The surface this antibody Fv covers on its target, an ABM domain-containing protein, spans several strands, the end of a helix and nearby loops, mixing hydrophobic side chains with polar ones. Every structure and binding outcome here is computed, and none is measured.

Target sequence: MPQSTVAIHTTRVLARAGCSGQVEACLSPLIEPTLQMQGCLHFALQQSRNEPLLWHVVGYWQDQASMLAYFESPLMQVYSVLMHSHVVDRLDFQSDCDAAVSGLQKRAG

Starting binder: VH: EVQLVQSGPELKKPGASVKVSCKASGYTFTNLFMNWVRQAPGQGLEWMGWIIADEGKTTYADDFKGRFVFSLDTSVSTAYLQISSLKAEDTAVYYCERFGDDGNWGQGTLVTVSS VL: DIQVTQSPSSLSASVGDRVTITCITSTDVGYNLNWYQQKPGKVPKLLISGASKLQPGVPSRFSGSGSGTDFTLTISSLQPEDVATYYCLQYRNGIFTFGQGTKVEIK

Here is the predicted structure of the unmutated complex.
């Protein structure tokens, strides 16, 4: 079956207890610059309704090349900052293109 | 192959409601990014907004906030456009369009609003 | 909102002529611009994505260029089957705006 060319990713960020506000503060500035990138159709920070420490960063991109450019951009430094500030228990990158996220998982983990 | 099949033409009176369907086949619904586009008779294309499969999130163009509602039923791979309180100026062809690099359009649904 | 102005609104040209259609956006949209062809009585068809990427099956006489605010669709040698209305679409920040359209006819 033909697949849509729209590329999708989700980054799951599990905050440490008491640190959900700091995770939000670190991730919120990512939204506007990413929305202005080539091919970005939707980009949002979502707090899980039933798990207030769990955050999702969700992106929809025109094509895989646009999504890859995001993952290779300096904007991704926000995740390194998060990990080094010790406010996160878990960081997991997921996309419909495994190659796009494999390097990020290594650096985070 | 991907196909978007829309419901048939509608003839309505002012004040009524209409629900246009857009059924996707040959397509993984989890990656859906669906535009709705209006074309009044003899006029150009007008973007109404979009809906995505992620919890049915929507965005509406300013002129379409209010009476126009997008929705999804993932169990039957169908997107819907509902228009309430129909006005004569709502007479148009309404298209669903799967946005992406390969682009795919439904055949359009004519909605005619006439007293 | 980002405004999109397409010019000319209509044109008439001879078979074999070079045809140029322009699309001006009110703000920088990068390469977030598509071109569509709508033949009379038909649904729109994507010709060019990302300002310049020609879609499969589209004749090579069609090309797109530009970035930022100024974009051009060119038909290098107009053919009878190219009679249509052409639209540009900007999609920066996931907010979409069509140009008004350019109707192309044969003299």
């Amino acid at each position: 079956m033909p697949q849509s060319t729209v590329a999708i990713h989700t980054t799951r960020v599990l905050a440490r207890a008491g640190c959900s506000g700091q995770v939000e503060a670190c991730l919120s500035p990512l939204i506007e610059p990413t929305l202005q990138m080539q091919g970005c159709l939707h980009f949002a920070l979502q707090q899980s309704r039933n798990e207030p420490l769990l955050w999702h960063v969700v992106g929809y991109w025109q094509d895989q090349a646009s999504m890859l450019a995001y993952f290779e951009s300096p904007l991704m430094q926000v995740y390194s900052v998060l990990m080094h500030s010790h406010v996160v228990d878990r960081l997991d990158f997921q996309s419909d293109c495994d190659a796009a996220v494999s390097g990020l998982q290594k650096r985070a983990g | 192959e991907v196909q978007l099949v829309q419901s048939g033409p509608e003839l309505k009176k002012p004040g009524a409601s209409v629900k246009v369907s857009c059924k996707a086949s040959g397509y993984t619904f989890t990656n859906l990014f669906m535009n709705w586009v209006r074309q009044a008779p003899g006029q150009g294309l007008e973007w109404m907004g979009w809906i995505i499969a992620d919890e049915g999130k929507t965005t509406y163009a300013d002129d379409f906030k209010g009476r126009f509602v997008f929705s999804l039923d993932t169990s039957v791979s169908t997107a819907y456009l509902q228009i309430s309180s129909l006005k004569a100026e709502d007479t148009a062809v309404y298209y669903c369009e799967r946005f992406g690099d390969d682009g795919n359009w439904g055949q359009g649904t004519l909605v005619t609003v006439s007293s | 909102d980002i405004q999109v102005t397409q010019s000319p609104s209509s044109l008439s040209a001879s078979v074999g002529d070079r045809v140029t259609i322009t699309c001006i956006t009110s703000t920088d949209v990068g390469y977030n611009l598509n071109w569509y062809q709508q033949k009379p009585g038909k649904v729109p068809k994507l010709l060019i994505s990302g300002a310049s990427k020609l879609q499969p099956g589209v004749p090579s006489r069609f090309s797109g260029s530009g970035s930022g605010t100024d974009f051009t669709l060119t038909i290098s040698s107009l053919q009878p089957e190219d009679v249509a209305t052409y639209y540009c679409l900007q999609y920066r920040n996931g907010i979409f705006t069509f140009g008004q359209g350019t109707k192309v006819e044969i003299k």

Binder residues are marked HC (heavy chain) or LC (light chain), and unmarked residues are the target's. Numbering runs sequentially along each chain, following no antibody scheme. Initially, HC Phe33, HC Trp50, HC Ile52 and HC Phe99 cover Val6, Leu41, His42 and Tyr60, while the light chain hydrogen-bonds to Gln36, Gln38, Gly39 and Gln62.

Problem: Does HC D102Y with LC G30K reduce how well the binder holds the target?

Solution: No, the predicted hold becomes firmer. HC Tyr102 keeps the aspartate's contact with Thr5 and also reaches Pro2, a good partner for an aromatic ring. LC Lys30 only grazes Gln36 and Gln38, while LC Tyr31 stops resting against Gln38. Either edit could be responsible, and this candidate becomes the current lead.

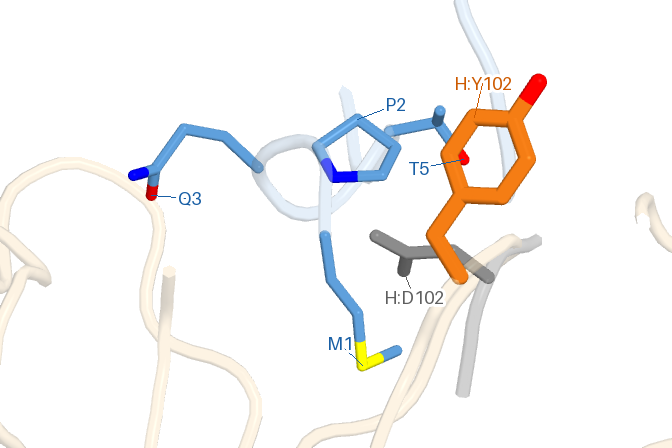
HC D102Y is shown by Pro2, Gln3 and Thr5, with the old side chain gray, the new orange and target residues blue. The close-ups each come from a single predicted structure, whose polar contacts are dashed; a bond that most other predictions lack is treated as absent in the text.

Problem: After HC F33I, does the binder bind more or less avidly?

Solution: Far less avidly, by prediction. The phenylalanine lies against Val6 and Leu41, and with isoleucine no reliable pose emerges. Both are hydrophobic, so the ring's size and flatness probably matter.

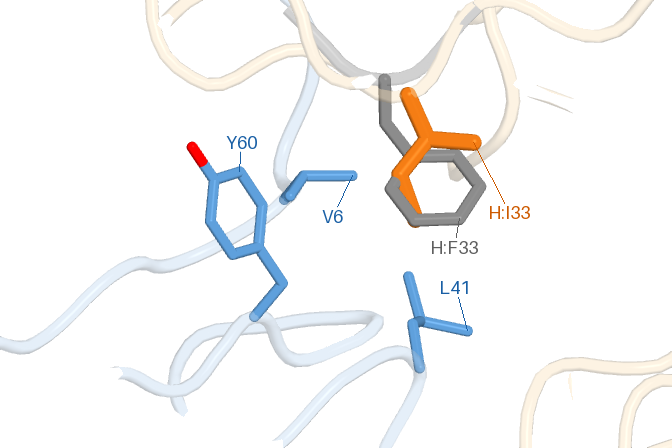
HC F33I, overlaid on the lead's pose, with Val6, Leu41 and Tyr60.

Problem: Does HC D101E with LC G94Y push affinity up or down?

Solution: Down, in the model, and the pose changes. HC Glu101 meets Val6, losing the aspartate's backbone hydrogen bond to Thr5. Where glycine skimmed Cys40 and Leu41, LC Tyr94 hydrogen-bonds to His42 and touches Gln46 and Val58. These gains apparently do not repay the rearrangement.

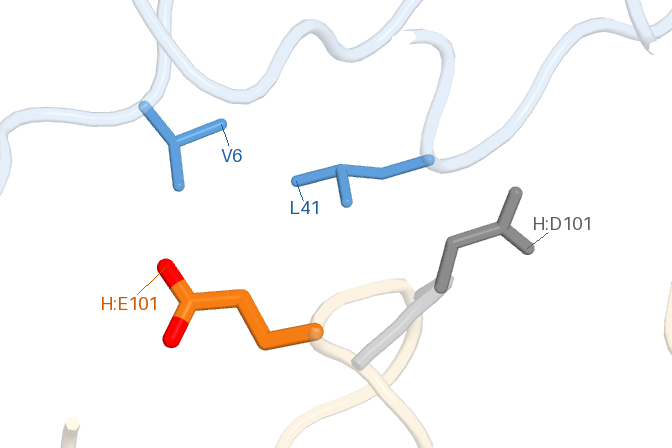
HC D101E with Val6 and Leu41, the old binder overlaid on the new pose.

Problem: Does HC E55D/R98Y with LC G94S reduce binding?

Solution: Yes, predicted binding falls sharply, with no dependable pose. In the current lead, HC Glu55 forms a salt bridge with Arg49, HC Arg98 rests on Ser4, and LC Gly94 lies near Leu41. A shorter acid or either new shape could be at fault.

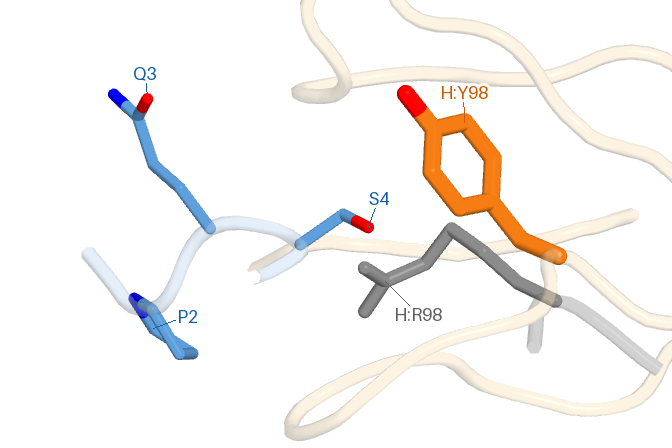
HC R98Y with Pro2, Gln3 and Ser4.

Problem: Is LC G50M/K53E/Y91W bad news for binding?

Solution: Yes, very bad news in the prediction, which cannot place the binder confidently. The edits add bulk beside Gln62, put an acid near Asp63 and replace LC Tyr91, which hydrogen-bonds to Gln62. Crowding, repulsion and the lost bond are all plausible causes.

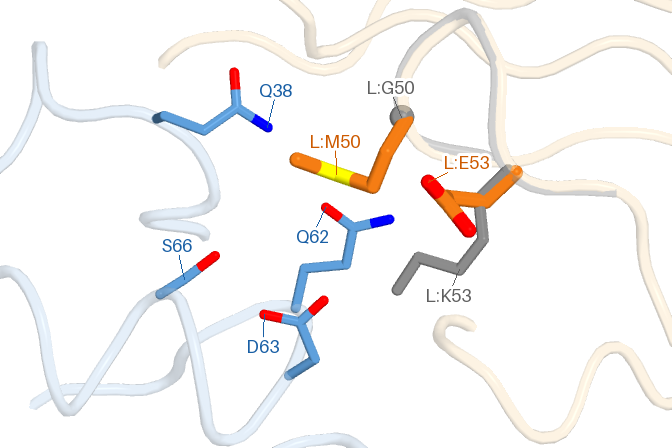
LC G50M/K53E, overlaid on the lead's pose, with Gln38, Gln62 and Asp63.

Problem: Does HC E55T/R98N/G100E loosen the binder's hold?

Solution: Yes, the modelled hold is greatly reduced and the pose uncertain. Threonine cannot keep the Arg49 salt bridge, asparagine has less reach toward Ser4, and glutamate may not fit where glycine runs alongside Ser4, Thr5 and Val6.

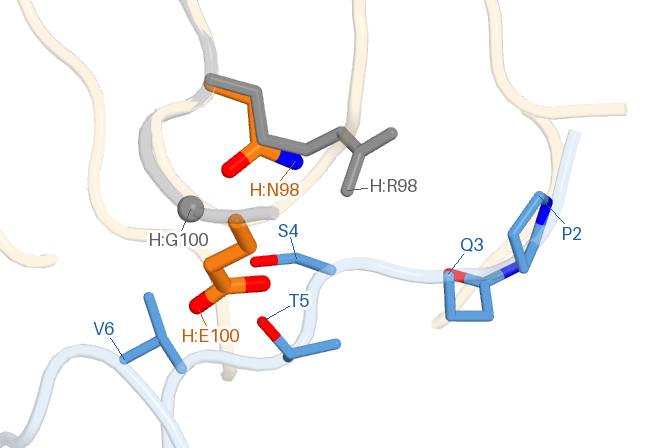
HC R98N/G100E, overlaid on the lead's pose, with Pro2 through Val6.

Problem: After LC N32L, is binding more or less avid?

Solution: Much less avid, it seems, as no convincing complex is predicted. LC Asn32 hydrogen-bonds to Gln38 and the backbone of Gly39. Leucine is similar in size but its side chain cannot hydrogen-bond, suggesting that this loop needs a polar partner.

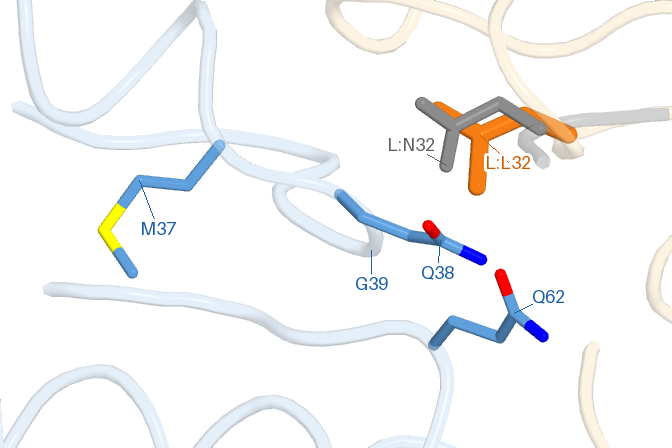
LC N32L with Met37, Gln38, Gly39 and Gln62.

Problem: Would you expect HC I52P/G103L to push affinity up or down?

Solution: Far down, by prediction, leaving no settled pose. HC Ile52 nestles against His42 and Tyr60, a fit that proline may spoil. HC Gly103 has no consistent target contact, though leucine there could distort its loop.

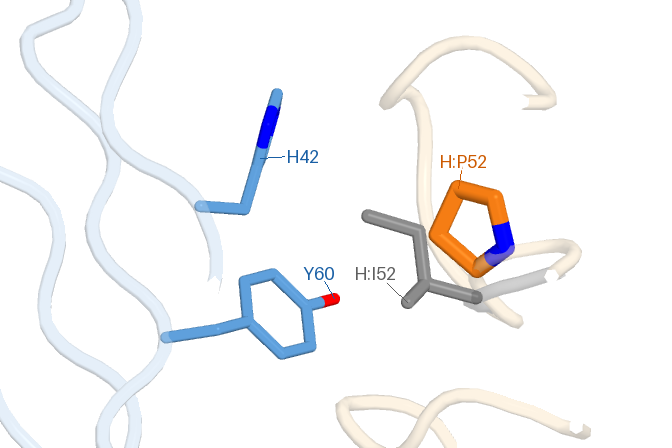
HC I52P, overlaid on the lead's pose, with His42 and Tyr60.

Problem: Does HC D101N/Y102F reduce binding?

Solution: Yes, computed binding drops steeply and the pose becomes unreliable. HC Asp101 bonds through its backbone to Thr5, near the like-charged Asp63, and HC Tyr102 covers Pro2 and Thr5. Removing a charge and a hydroxyl looks mild, and the contacts do not explain the loss.

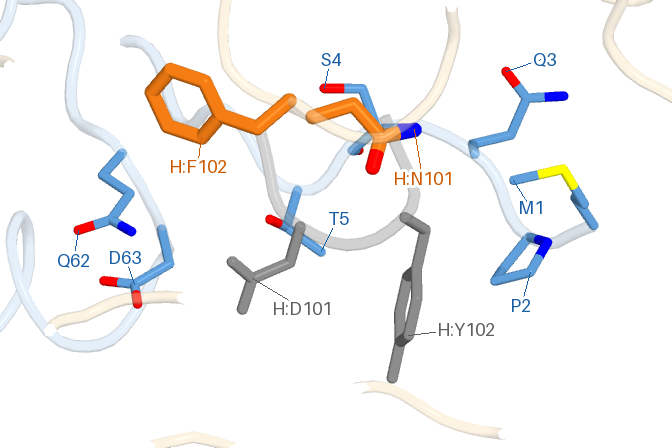
HC D101N/Y102F, overlaid on the lead's pose, with Pro2, Thr5, Gln62 and Asp63.

Problem: Is LC N93V bad news for binding?

Solution: Yes, predicted binding weakens. Valine brushes Leu35, Gln36, Cys40 and Leu41 just as asparagine does, so the cost may be indirect. LC Tyr31 gains contact with Gln38, but LC Asn32 loses its packing and backbone bond there, and the Arg49 salt bridge disappears.

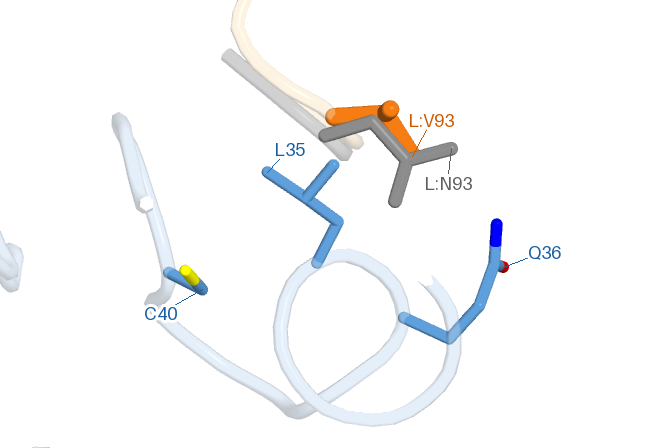
LC N93V with Leu35, Gln36 and Cys40.

Problem: Does HC Y27R with LC Y91G/N93Y reduce the binder's hold?

Solution: Yes, the expected hold is far weaker, with no trustworthy pose. The candidate gives up HC Tyr27 against Gln3 and LC Tyr91 against Gln62, and adds a large ring near Leu35 and Gln36. Their effects cannot be separated.

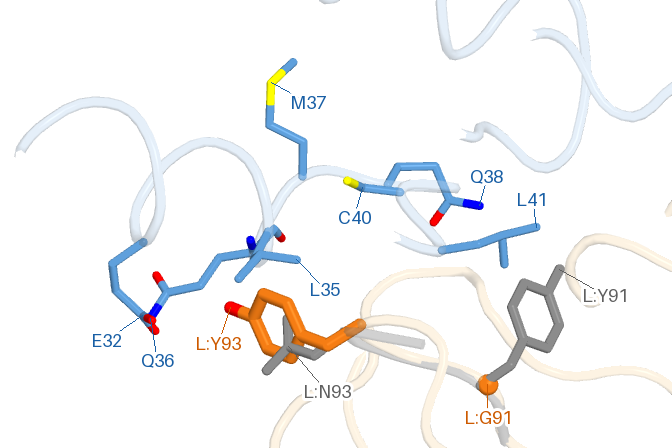
LC Y91G/N93Y, overlaid on the lead's pose, with Leu35, Gln36 and Leu41.

Problem: After HC D101S/N104D with LC N32G, is binding more or less avid?

Solution: Less avid, the model suggests. HC Ser101 loses the backbone bond to Thr5, and LC Gly32 keeps only its backbone bond to Gln38, releasing Gly39. The Arg49 salt bridge also goes, and HC position 104 still makes no steady contact. The thinner polar network is a likely cause.

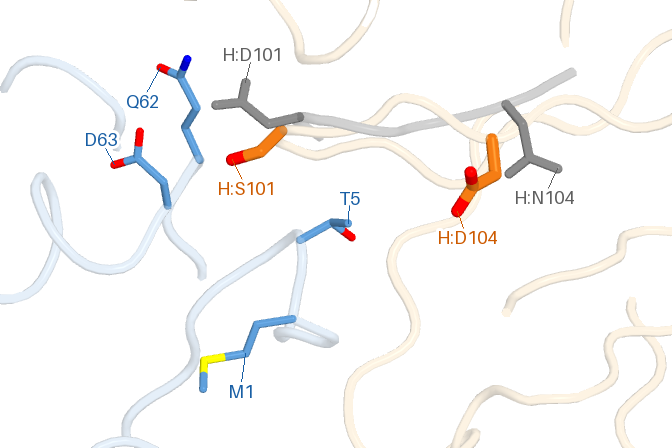
HC D101S/N104D with Met1, Thr5, Gln62 and Asp63.

Problem: Does HC Y27N/F33I with LC N32A move affinity up or down?

Solution: Far down, with no credible pose predicted. HC F33I is already damaging alone, and losing the ring against Gln3 and the polar side chain facing Gln38 and Gly39 brings no rescue. The first candidate remains the current lead.

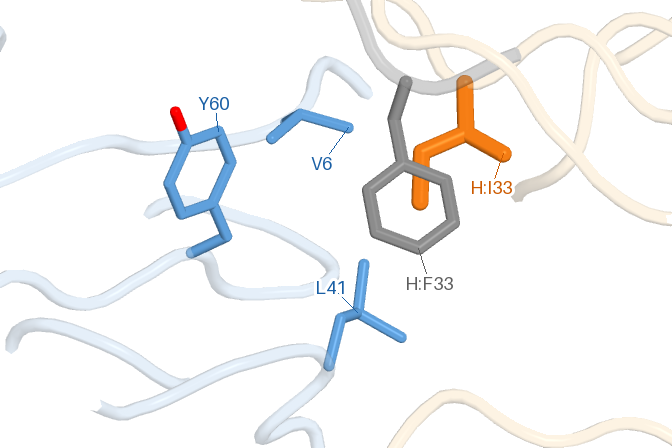
HC F33I with Val6, Leu41 and Tyr60.

Problem: Does LC Y31K reduce binding?

Solution: No, it increases predicted binding and joins the current lead. Lysine keeps the backbone bond to Gln38, which needs no ring. Elsewhere, HC Asn31 meets Ser4, HC Arg98 meets Thr5, and the HC Phe99 backbone bonds to Thr5, while bonds to Gln3, Val6 and Arg49 vanish. The benefit may come from this resettling, since the local contact does not explain it.

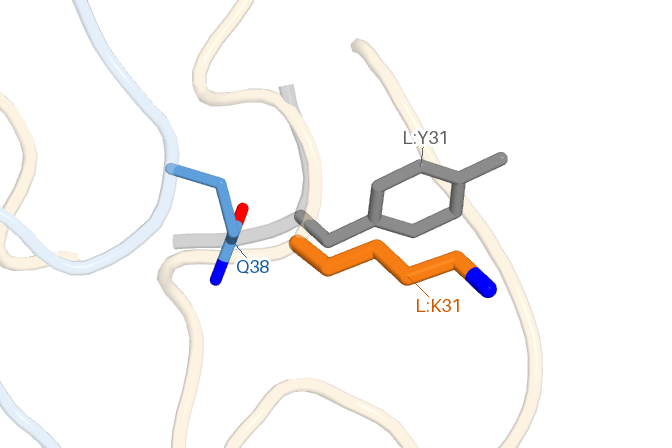
LC Y31K with Gln38.

Problem: Is HC D101N with LC R92K/N93T bad news for binding?

Solution: No, it is good news in the model, and this becomes the current lead. HC Asn101 removes the negative charge near Asp63 and bonds to the backbones of Thr5 and Gln62. LC Lys92 keeps a hydrogen bond to Gln36, trading arginine's bond to that backbone for packing, and LC Thr93 settles against Leu35. HC D101N fares badly alongside HC Y102F, so its company seems to matter.

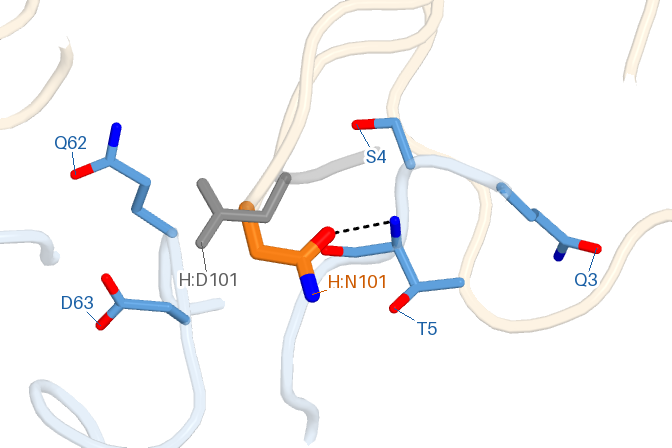
HC D101N with Thr5, Gln62 and Asp63.

Problem: Does HC Y27L/N101D with LC N32D weaken the binder's hold?

Solution: No, the computed hold becomes firmer, and all three edits are kept. HC Leu27 gives up the tyrosine's Gln3 contact and grazes Pro2. HC Asp101 returns, bonding to Thr5 and Gln62 despite nearby Asp63. LC Asp32 loses the hydrogen bonds to Gln38 but still lies against it and bonds to Gly39. HC Phe33 regains Tyr60, though no single contact clearly explains the gain.

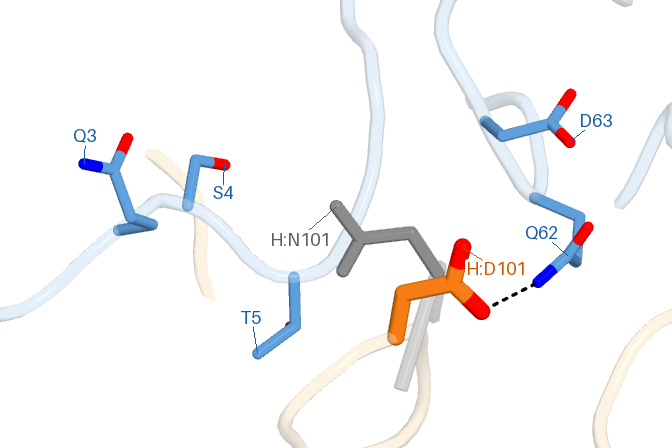
HC N101D with Thr5, Gln62 and Asp63.

Problem: After HC L32F/Y102R with LC G94I, is binding more or less avid?

Solution: Far less avid, by prediction. Old and new residues alike make only glancing contact, near Tyr60, Thr5 and Leu41 respectively. However, HC Phe33 leaves Tyr60, HC Trp50 leaves His42, and HC Asp101 presses against Asp63, suggesting that added bulk unsettles the interface.

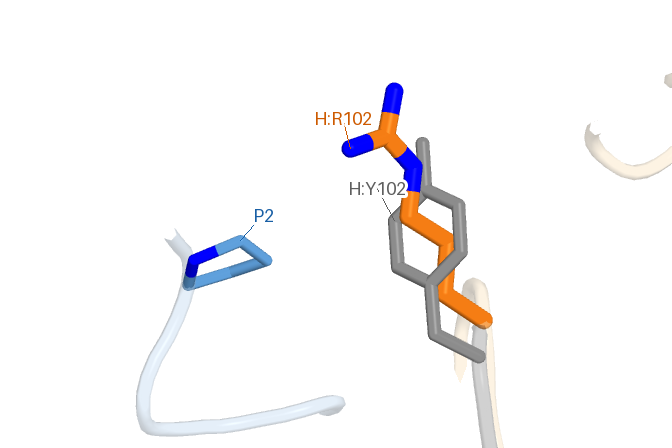
HC Y102R with Pro2.

Problem: Does LC K92H/G94I push affinity up or down?

Solution: Far down, in the model. Histidine preserves lysine's contacts with Gln36 and isoleucine merely skims Leu41. LC Lys53 loses its bond to Gln62 while the Arg49 salt bridge returns, which hardly explains so large a drop. The loop may need glycine's small size or flexibility.

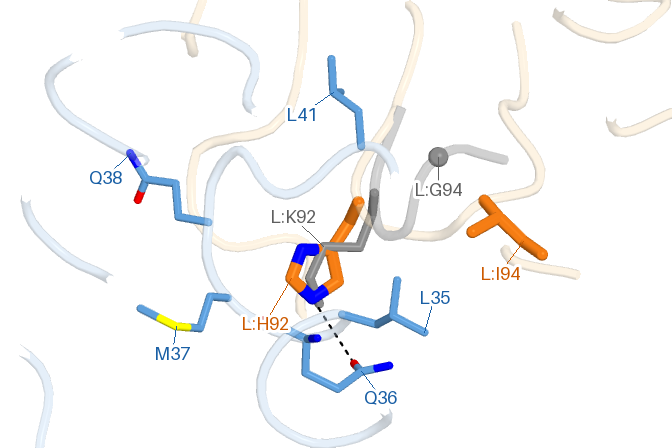
LC K92H/G94I with Leu35, Gln36 and Leu41.

The best design overall carries HC Y27L/D102Y and LC G30K/Y31K/N32D/R92K/N93T. It is predicted to bind far better than the start, with a confidently modelled interface.

Final binder: VH: EVQLVQSGPELKKPGASVKVSCKASGLTFTNLFMNWVRQAPGQGLEWMGWIIADEGKTTYADDFKGRFVFSLDTSVSTAYLQISSLKAEDTAVYYCERFGDYGNWGQGTLVTVSS VL: DIQVTQSPSSLSASVGDRVTITCITSTDVKKDLNWYQQKPGKVPKLLISGASKLQPGVPSRFSGSGSGTDFTLTISSLQPEDVATYYCLQYKTGIFTFGQGTKVEIK

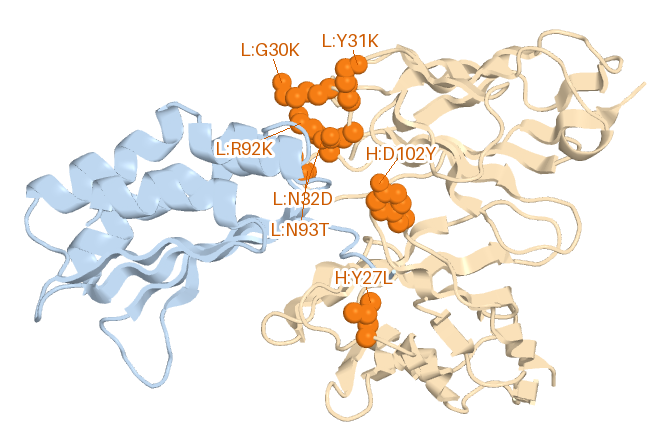
The whole final complex, with the target pale blue, the binder pale orange and side chains that differ from the start as orange spheres.

The predictions favor a largely aromatic cover for Val6, Leu41, His42 and Tyr60, supplied by HC Phe33, HC Trp50, HC Ile52, HC Phe99 and LC Tyr91. Around it they favor polar partners: HC Asp54 for Gln46, HC Arg98 for Gln3, aspartate or asparagine at LC 32 for Gly39, and lysines at LC 30, 31, 53 and 92 for Gln36, Gln38, Gln62 and Asp63. Thr5 is held through the backbones of HC Phe99 and HC Asp101.

Single edits argue against isoleucine at HC 33, leucine at LC 32 and valine at LC 93. Keeping HC Gly100, LC Gly50 and especially LC Gly94 also looks prudent, since every candidate replacing one is predicted to bind worse, although always in the company of other edits.